Editing a minibinder against the very short patch repair endonuclease

The binder covers a largely helical surface of the very short patch repair endonuclease, a bacterial DNA repair enzyme. A target helix presents alanines and leucines among charged side chains, and neighboring strands add tryptophans to the patch. All structures and binding effects described here come from computation, and none has been measured.

Target sequence: MVDVVDTATRSRMMSGIRGRNTKPEKLIRSLLHRRGFRFRLNVRELPGRPDIVLPRRRAVVFVHGCFWHGHNCALFKWPQTRSEFWREKIARNRLNDAKALAALAAQGWRVAVVWECALRGAQHNPQAVVERLAVWLEDESSAWFEARS

Starting binder: MSKRGKERAKEVFKAYFDSMSEEQKKEIYEVYQSYARQNGGKRVSFEDFEEEIERIVDEILEQ

Co-folded model of the target and the binder:
């Protein structure tokens, strides 16, 4: 039982990234790197601590989990217990997200958000998402990008 | 901060905020008001909060 579930999930992730478990963030980073983009991951002084920072393109990319950031999509379900706690916590996360995105934009950063729902499911194609993101990264006049299901 | 920086910040904030449901906007408003109350800030109605997003962005960006 446990091996079947864990093995199937683990095998799918490892076959995609040479035997390592993957996060949506690692997948996006790998695909961007293969397209020749270079980036930094630990820029602590930036608002919101973006997952991916591309200084040459003056751009940042957030890879948002749909639950933690309360995305209005099929992947988000309200927990059935402690509803007041979760509603307040997710609302605080969204307010903090909005503040960070605005602060980054004010500093001249171009801002991209890639939602988890854009990367999951049988009909999703992460390579297509990264192709759209790459086009946007090359277009220095556009300040905002969003990818969702 | 430059005028272009403020305009860009307002554009990004609004795009992100407008993607929310009305229920989510009200929940964010309640968090905003709770923080303001704890720190001695002035109360703002939900109607003022939603309509004055640009001033809220200015407040966030104040240096």
């Amino acid at each position: 039982m446990v091996d079947v579930v864990d093995t199937a999930t683990r095998s799918r992730m490892m076959s995609g990234i040479r035997g390592r478990n993957t996060k949506p963030e690692k997948l996006i980073r790998s695909l961007l790197h293969r397209r020749g983009f270079r980036f930094r991951l630990n820029v602590r002084e930036l608002p919101g601590r973006p997952d991916i920072v591309l200084p040459r393109r003056r751009a940042v990319v957030f890879v948002h989990g749909c639950f933690w950031h309360g995305h209005n999509c099929a992947l988000f379900k309200w927990p059935q217990t402690r509803s007041e706690f979760w509603r307040e916590k997710i609302a605080r996360n969204r307010l903090n997200d909005a503040k960070a995105l605005a602060a980054l934009a004010a500093q001249g950063w171009r801002v991209a958000v890639v939602w988890e729902c854009a990367l999951r499911g049988a009909q999703h194609n992460p390579q297509a998402v990264v192709e759209r993101l790459a086009v946007w990264l090359e277009d220095e006049s556009s300040a905002w990008f969003e990818a969702r299901s | 901060m430059s005028k272009r920086g403020k305009e860009r910040a307002k554009e990004v904030f609004k795009a992100y905020f407008d993607s929310m449901s009305e229920e989510q906007k009200k929940e964010i408003y309640e968090v905003y008001q709770s923080y303001a109350r704890q720190n001695g800030g002035k109360r703002v109605s939900f109607e003022d909060f939603e309509e004055e997003i640009e001033r809220i962005v200015d407040e966030i960006l104040e240096q």

The binder has three helices and ends at residue 63, so any higher number belongs to the target. Each round edits the template, the best design so far, and is judged against it.

Round 1 makes the edit S19G, and predicted binding stays about where it was. Ser19, in the binder's first helix, only grazes the target's Arg94, and Gly19 only grazes Arg148. The serine side chain seems to contribute little, and the template is unchanged.

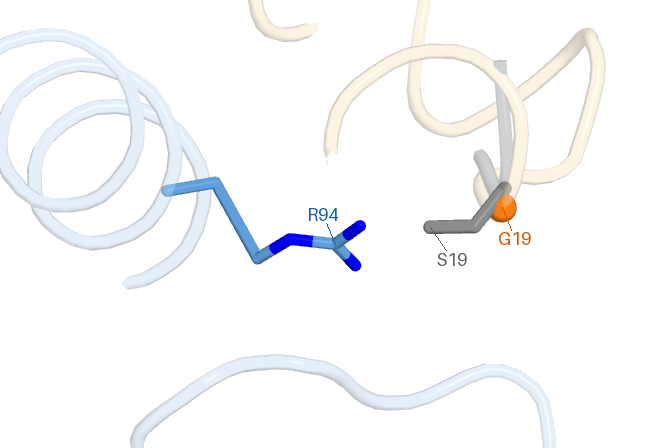
S19G beside the target's Arg94, with the old side chain in gray, the new one in orange and target residues in blue. Here and below, any dashes link polar atoms that lie close in one sampled model; the text goes by what most predictions agree on, which may be fewer bonds.

Once A9L/E23K is introduced in round 2, the design is predicted to be a far weaker binder. In the template, Ala9 rests against the target's Ala102 and Ala106, while Glu23, in the second helix, forms a salt bridge with Arg87. The variant cannot be placed on the target with confidence. Leucine may crowd a tight fit, and lysine may be repelled by the arginine, but this round cannot separate the two. Both are dropped.

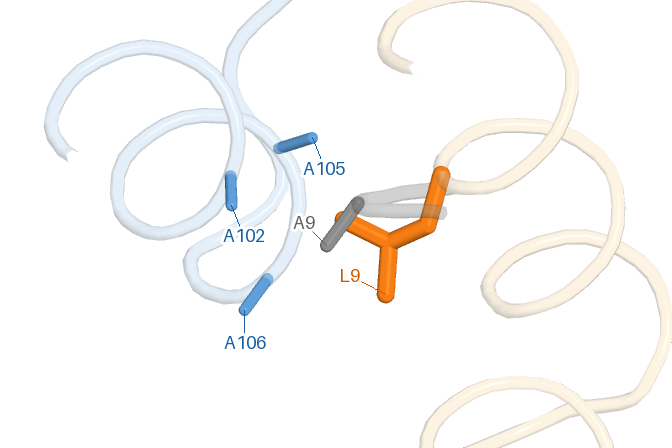
A9L with the target's Ala102, Ala105 and Ala106.

Round 3 brings D48Q, and its computed effect on binding is favorable. Position 48 lies in the binder's third helix and has no lasting contact with the target as either aspartate or glutamine, so contacts do not explain the gain. Glutamine removes a negative charge and generally suits a helix better, which might help the binder's own fold. Gln48 enters the template.

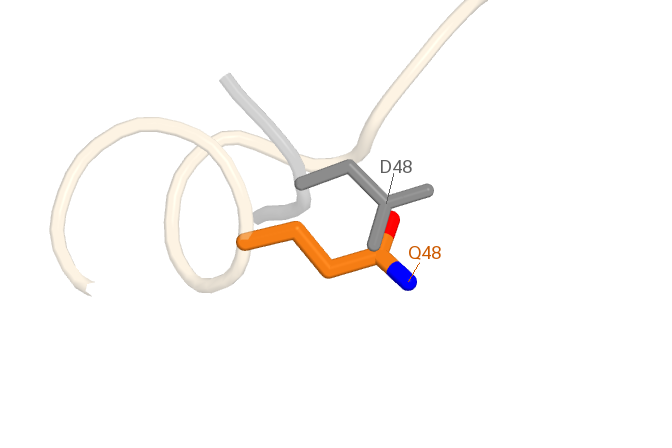
D48Q, with no target residue near enough to draw.

The A9L variant of round 4 is expected to lose a great deal of affinity. Ala9's packing against the target's Ala102 and Ala106 again gives way to an uncertain binding mode, this time with no accompanying edit. Helices that meet alanine to alanine sit very close, and leucine probably has no room between them. This edit alone could account for round 2, which leaves the effect of E23K unknown. Ala9 stays.

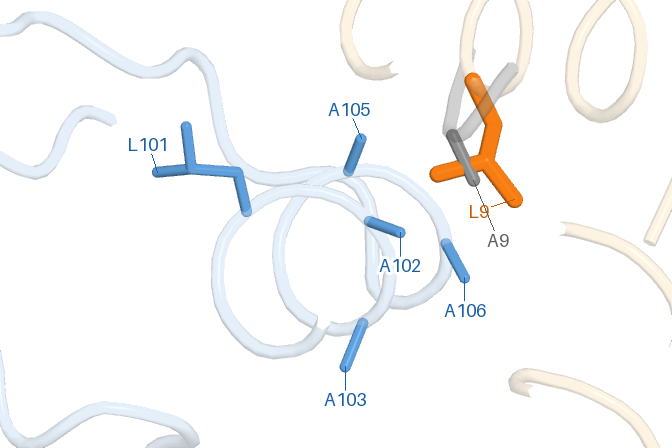
A9L facing the target's Leu101, Ala102, Ala103, Ala105 and Ala106.

Round 5 turns to E50D, and modelled binding worsens. Neither Glu50 nor Asp50, in the binder's third helix, holds a steady contact with the target, so the interface offers no explanation. The charge is the same, but aspartate is the poorer helix former and may unsettle the fold. The template keeps Glu50.

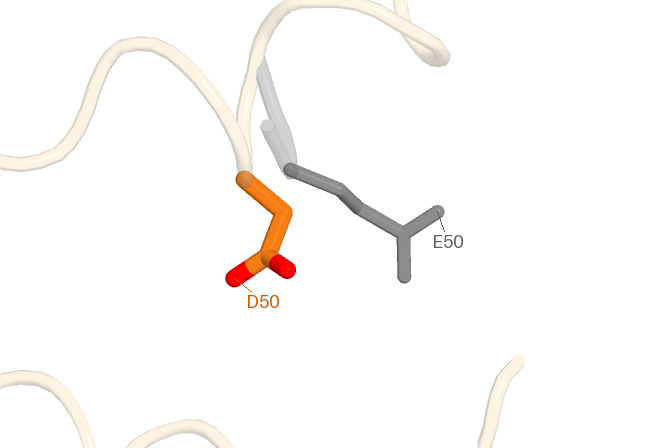
E50D, with no target residue within drawing range.

When it comes to A9G/A15R in round 6, predicted binding is essentially unchanged. Gly9 merely brushes the target's Ala102, Ala105 and Ala106, where Ala9 made firmer contact. Arg15 lies against the target's Trp144, as Ala15 did. Position 9 appears to tolerate shrinking better than growing, although the arginine could be masking a cost. The pair is not adopted.

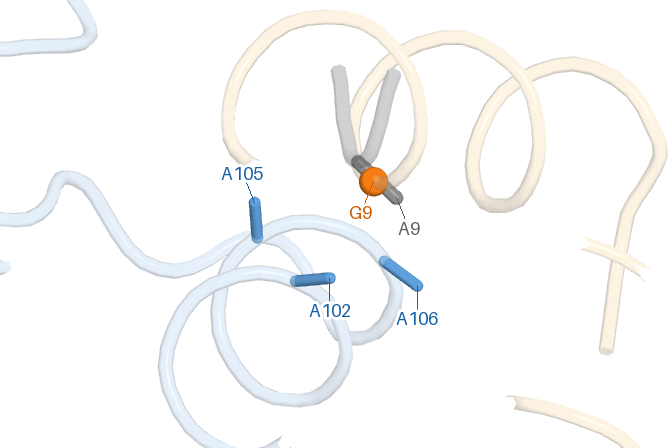
A9G near the target's Ala102, Ala105 and Ala106.

With V12I/L61A in place for round 7, the binder is modelled as much weaker. Ile12 keeps the valine's contacts with the target's Leu101, Ala105 and Trp144, and reaches Val111 too. In the third helix, Leu61 had covered the target's Ala102 and Ala103, whereas Ala61 hardly reaches Ala106. The binder's Ile60 takes up the vacated alanines, but its Tyr16 loses touch with Trp144. Extra bulk at one site and a gap at the other may shift the binder, and neither edit can be blamed alone. Both are discarded.

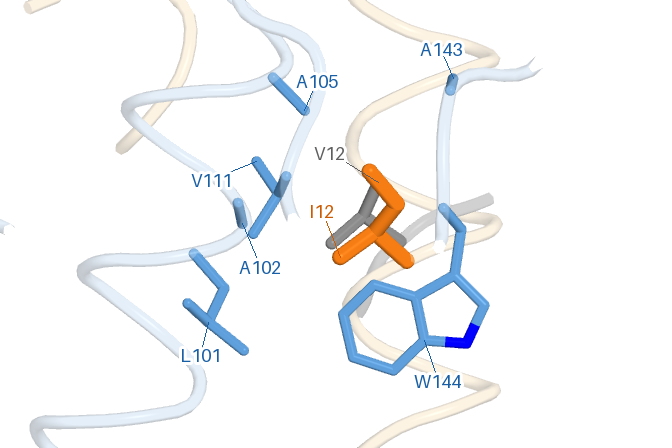
V12I among the target's Leu101, Ala102, Ala105, Val111, Ala143 and Trp144.

Round 8 tests Y16E/L61F, and the computed effect is strongly unfavorable. In the template, Tyr16 hydrogen-bonds to the target's Asp97 and nestles against Ala98, Leu101, Trp115 and Trp144, while Leu61 covers Ala102 and Ala103. No reliable complex emerges for the variant. Glutamate would put a negative charge beside Asp97 and give up the ring's packing, and phenylalanine may be too bulky at 61. Either could be responsible, and neither is kept.

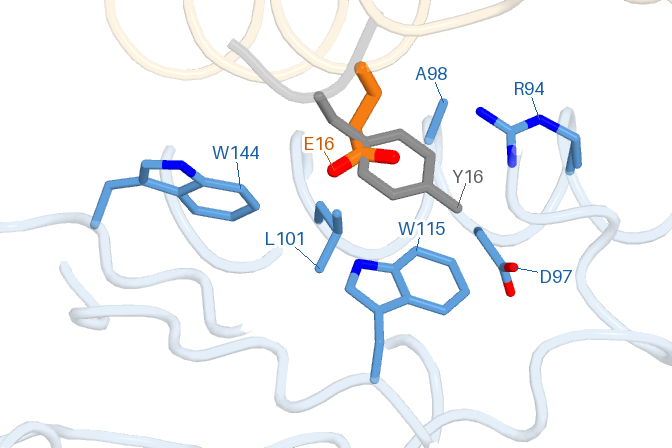
Y16E with the target's Arg94, Asp97, Ala98, Leu101, Trp115 and Trp144.

In round 9, the V12E/E23L variant is predicted to lose affinity heavily. Glu12 retains the target's Ala105 but not the valine's contacts with Leu101 and Trp144. Leu23 only skims Arg87 and cannot replace the salt bridge. The binder's Ala15 and Tyr16 also leave Trp144, and Leu61 leaves Ala102, although Ile28 gains Ala91. A charge in a hydrophobic patch and a lost ion pair are both plausible causes. The template stands.

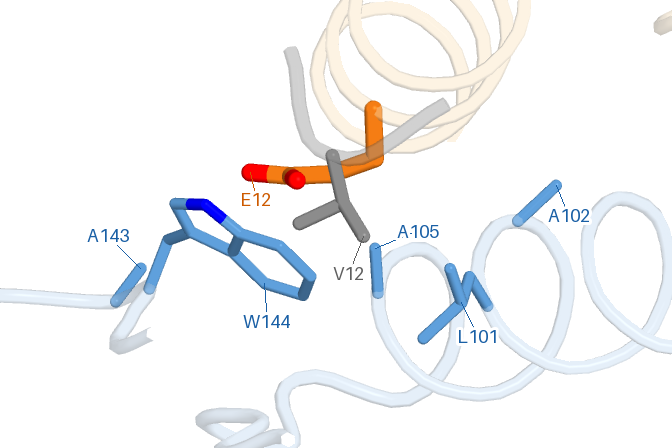
V12E against the target's Leu101, Ala102, Ala105, Ala143 and Trp144.

The edits of round 10 are A15R/Y16R, and predicted binding improves. Arg15 maintains the contact with the target's Trp144. Arg16 gives up the tyrosine's contact with that ring but still lies along Ala98, Leu101 and Trp115. It also replaces the hydrogen bond to Asp97 with a salt bridge and hydrogen-bonds to His64. Elsewhere, the binder's Phe13 gains Leu95 and Lys99, while its Gln24 loses a hydrogen bond to the backbone of Gly70.

Arginine plausibly suits position 16 because its long stem can pack while its positive tip meets the target's acid, which also fits the result with glutamate. Neither arginine is tested alone, however, so the credit belongs to the pair. Both join the template.

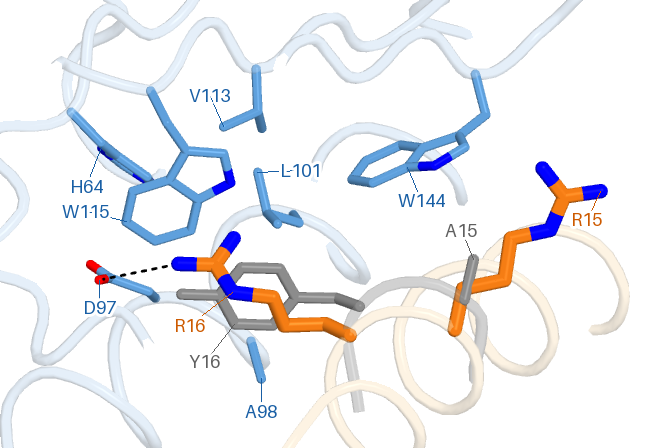
A15R/Y16R with the target's His64, Asp97, Ala98, Leu101, Val113, Trp115 and Trp144.

Now for Y32L in round 11, where predicted binding gets worse. Tyr32, in the second helix, scarcely meets the target's Leu95. Leu32 does pack against it, but the binder's Val31 loses that same contact, while Gln24 regains its bond to Gly70. The new packing may simply displace the old, or the tyrosine may support the binder's fold. Tyr32 is retained.

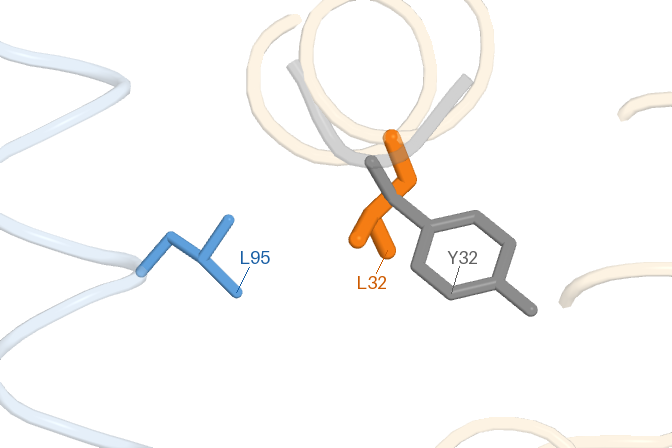
Y32L next to the target's Leu95.

Once F13T is introduced in round 12, the binder is expected to be far weaker. Phe13 spreads across the target's Leu95, Ala98, Lys99 and Ala102. Without that ring the binder settles in a different position, with Thr13 touching Ala106 and hydrogen-bonding to Gln107. The target's small alanines leave room for a broad side chain, and threonine is probably too small and polar to fill it. The edit is set aside.

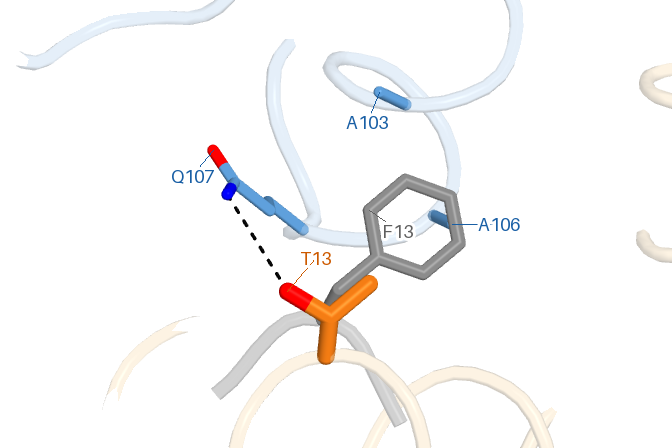
F13T near the target's Ala103, Ala106 and Gln107, with the old binder laid onto the new pose.

Round 13 tries F13P, with a sharply unfavorable effect on modelled binding. Phe13's contacts along the target helix disappear, and no dependable arrangement replaces them. Proline lacks the backbone hydrogen that a helix needs, so it may distort the binder as well. Both substitutions at 13 remove the ring, suggesting that it anchors the interface. Phe13 remains.

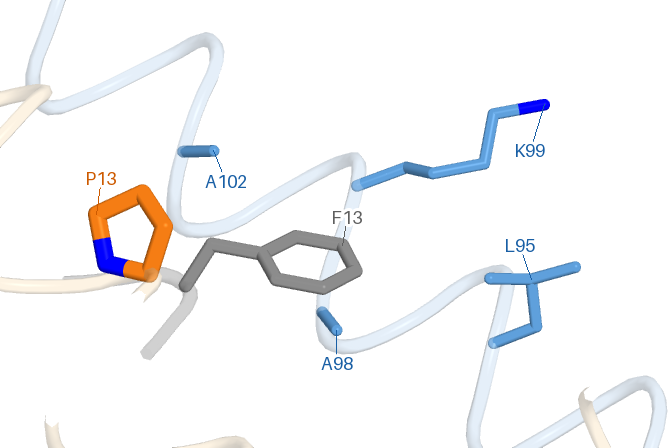
F13P with the target's Leu95, Ala98, Lys99 and Ala102, the variant laid onto the earlier design's pose.

The R8M variant of round 14 is computed to gain affinity. Arg8, in the first helix, leans on the target's Ala105 and Ala143, while Met8 touches just Ala143. No new contact explains the gain. The template's arginine has no salt bridge to the target, so an uncharged side chain may be more comfortable on this nonpolar spot. Met8 is carried forward.

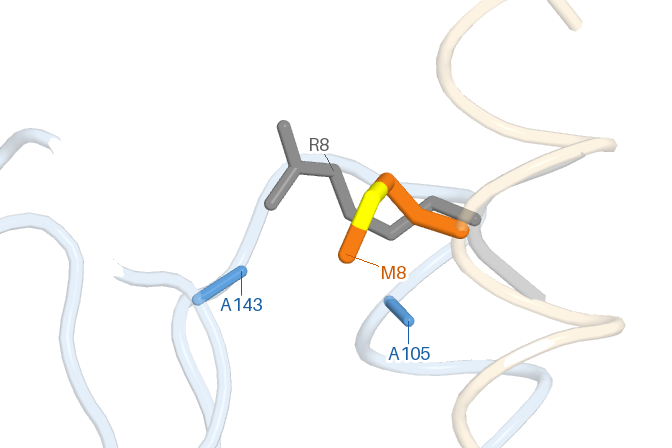
R8M beside the target's Ala105 and Ala143.

Round 15 applies S19G to the updated template, and predicted binding holds. Ser19 now hydrogen-bonds to the target's Asn72 through its backbone, and Gly19 does the same, while the binder's Met8 picks up Ala105. A backbone bond needs no particular side chain, which fits the similar result in round 1. Ser19 is left in place.

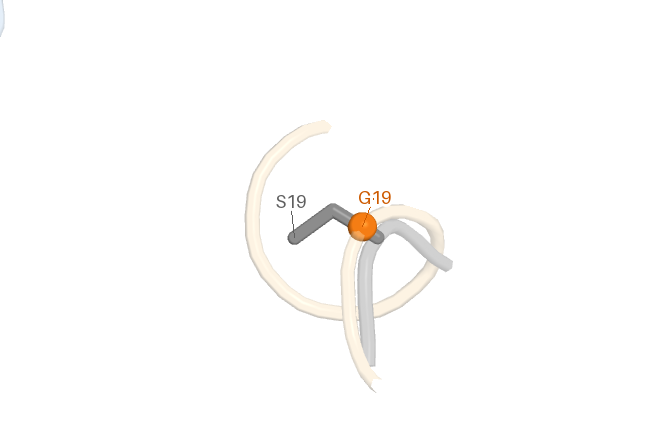
S19G, with no target residue close enough to show.

As for G5E/M8R in round 16, modelled binding gets worse. Gly5 is barely in reach of the target's Ala105 and Ala106, and Glu5 packs on Ala106. Arg8 touches Ala143 as methionine did, and the binder's Phe13 loses Leu95. Undoing round 14 could be enough to explain the decline, so the effect of Glu5 is unresolved. Neither edit is taken up.

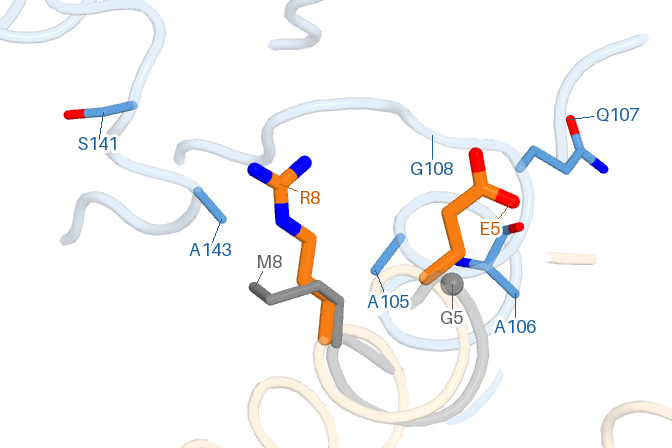
G5E/M8R near the target's Ala105, Ala106, Gln107, Gly108, Ser141 and Ala143.

With E27D introduced in round 17, the binder is predicted to be neither appreciably tighter nor weaker. Glu27, in the second helix, forms salt bridges with the target's Arg87 and Arg94. The shorter Asp27 pairs only with Arg87 and also packs against it. Keeping an acid beside Arg87 seems sufficient here, and the template retains Glu27.

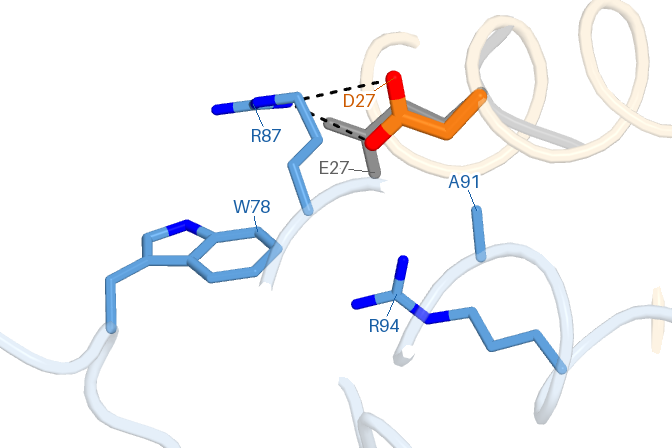
E27D with the target's Trp78, Arg87, Ala91 and Arg94.

The best design overall carries R8M/A15R/Y16R/D48Q. It is predicted to bind far better than the starting binder, with a confidently modelled interface.

Final binder: MSKRGKEMAKEVFKRRFDSMSEEQKKEIYEVYQSYARQNGGKRVSFEQFEEEIERIVDEILEQ

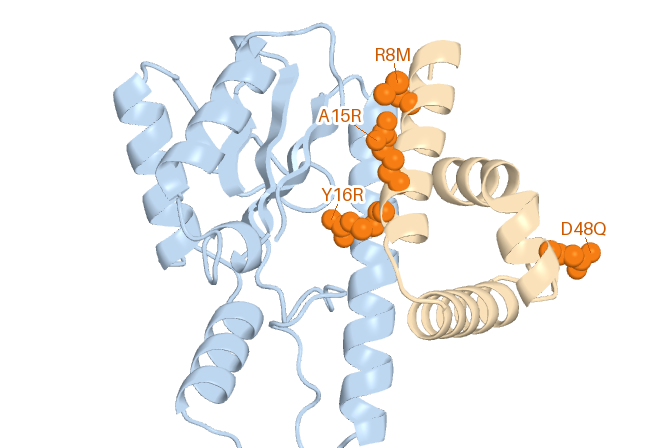
The final complex, with the target in pale blue, the binder in pale orange and side chains that differ from the start as orange spheres.

For this target, the predictions favor a first helix fitted closely to the nonpolar surface. That means a small residue at binder position 9 against the target's Ala102 and Ala106, a broad hydrophobic ring at 13, and methionine over arginine at 8. They also favor arginines at 15 and 16 together, the first on Trp144 and the second paired with Asp97. Val12 and Leu61 look worth preserving, though they were changed only in combinations.

In the binder's second helix, Ile28 and Val31 cover the target's Leu95, and either acid at 27 can meet Arg87. Away from the interface, the models prefer glutamine at 48 and glutamate at 50. They argue against leucine at 9 or 32 and threonine or proline at 13 and, less certainly, against negative charge at 12 or 16.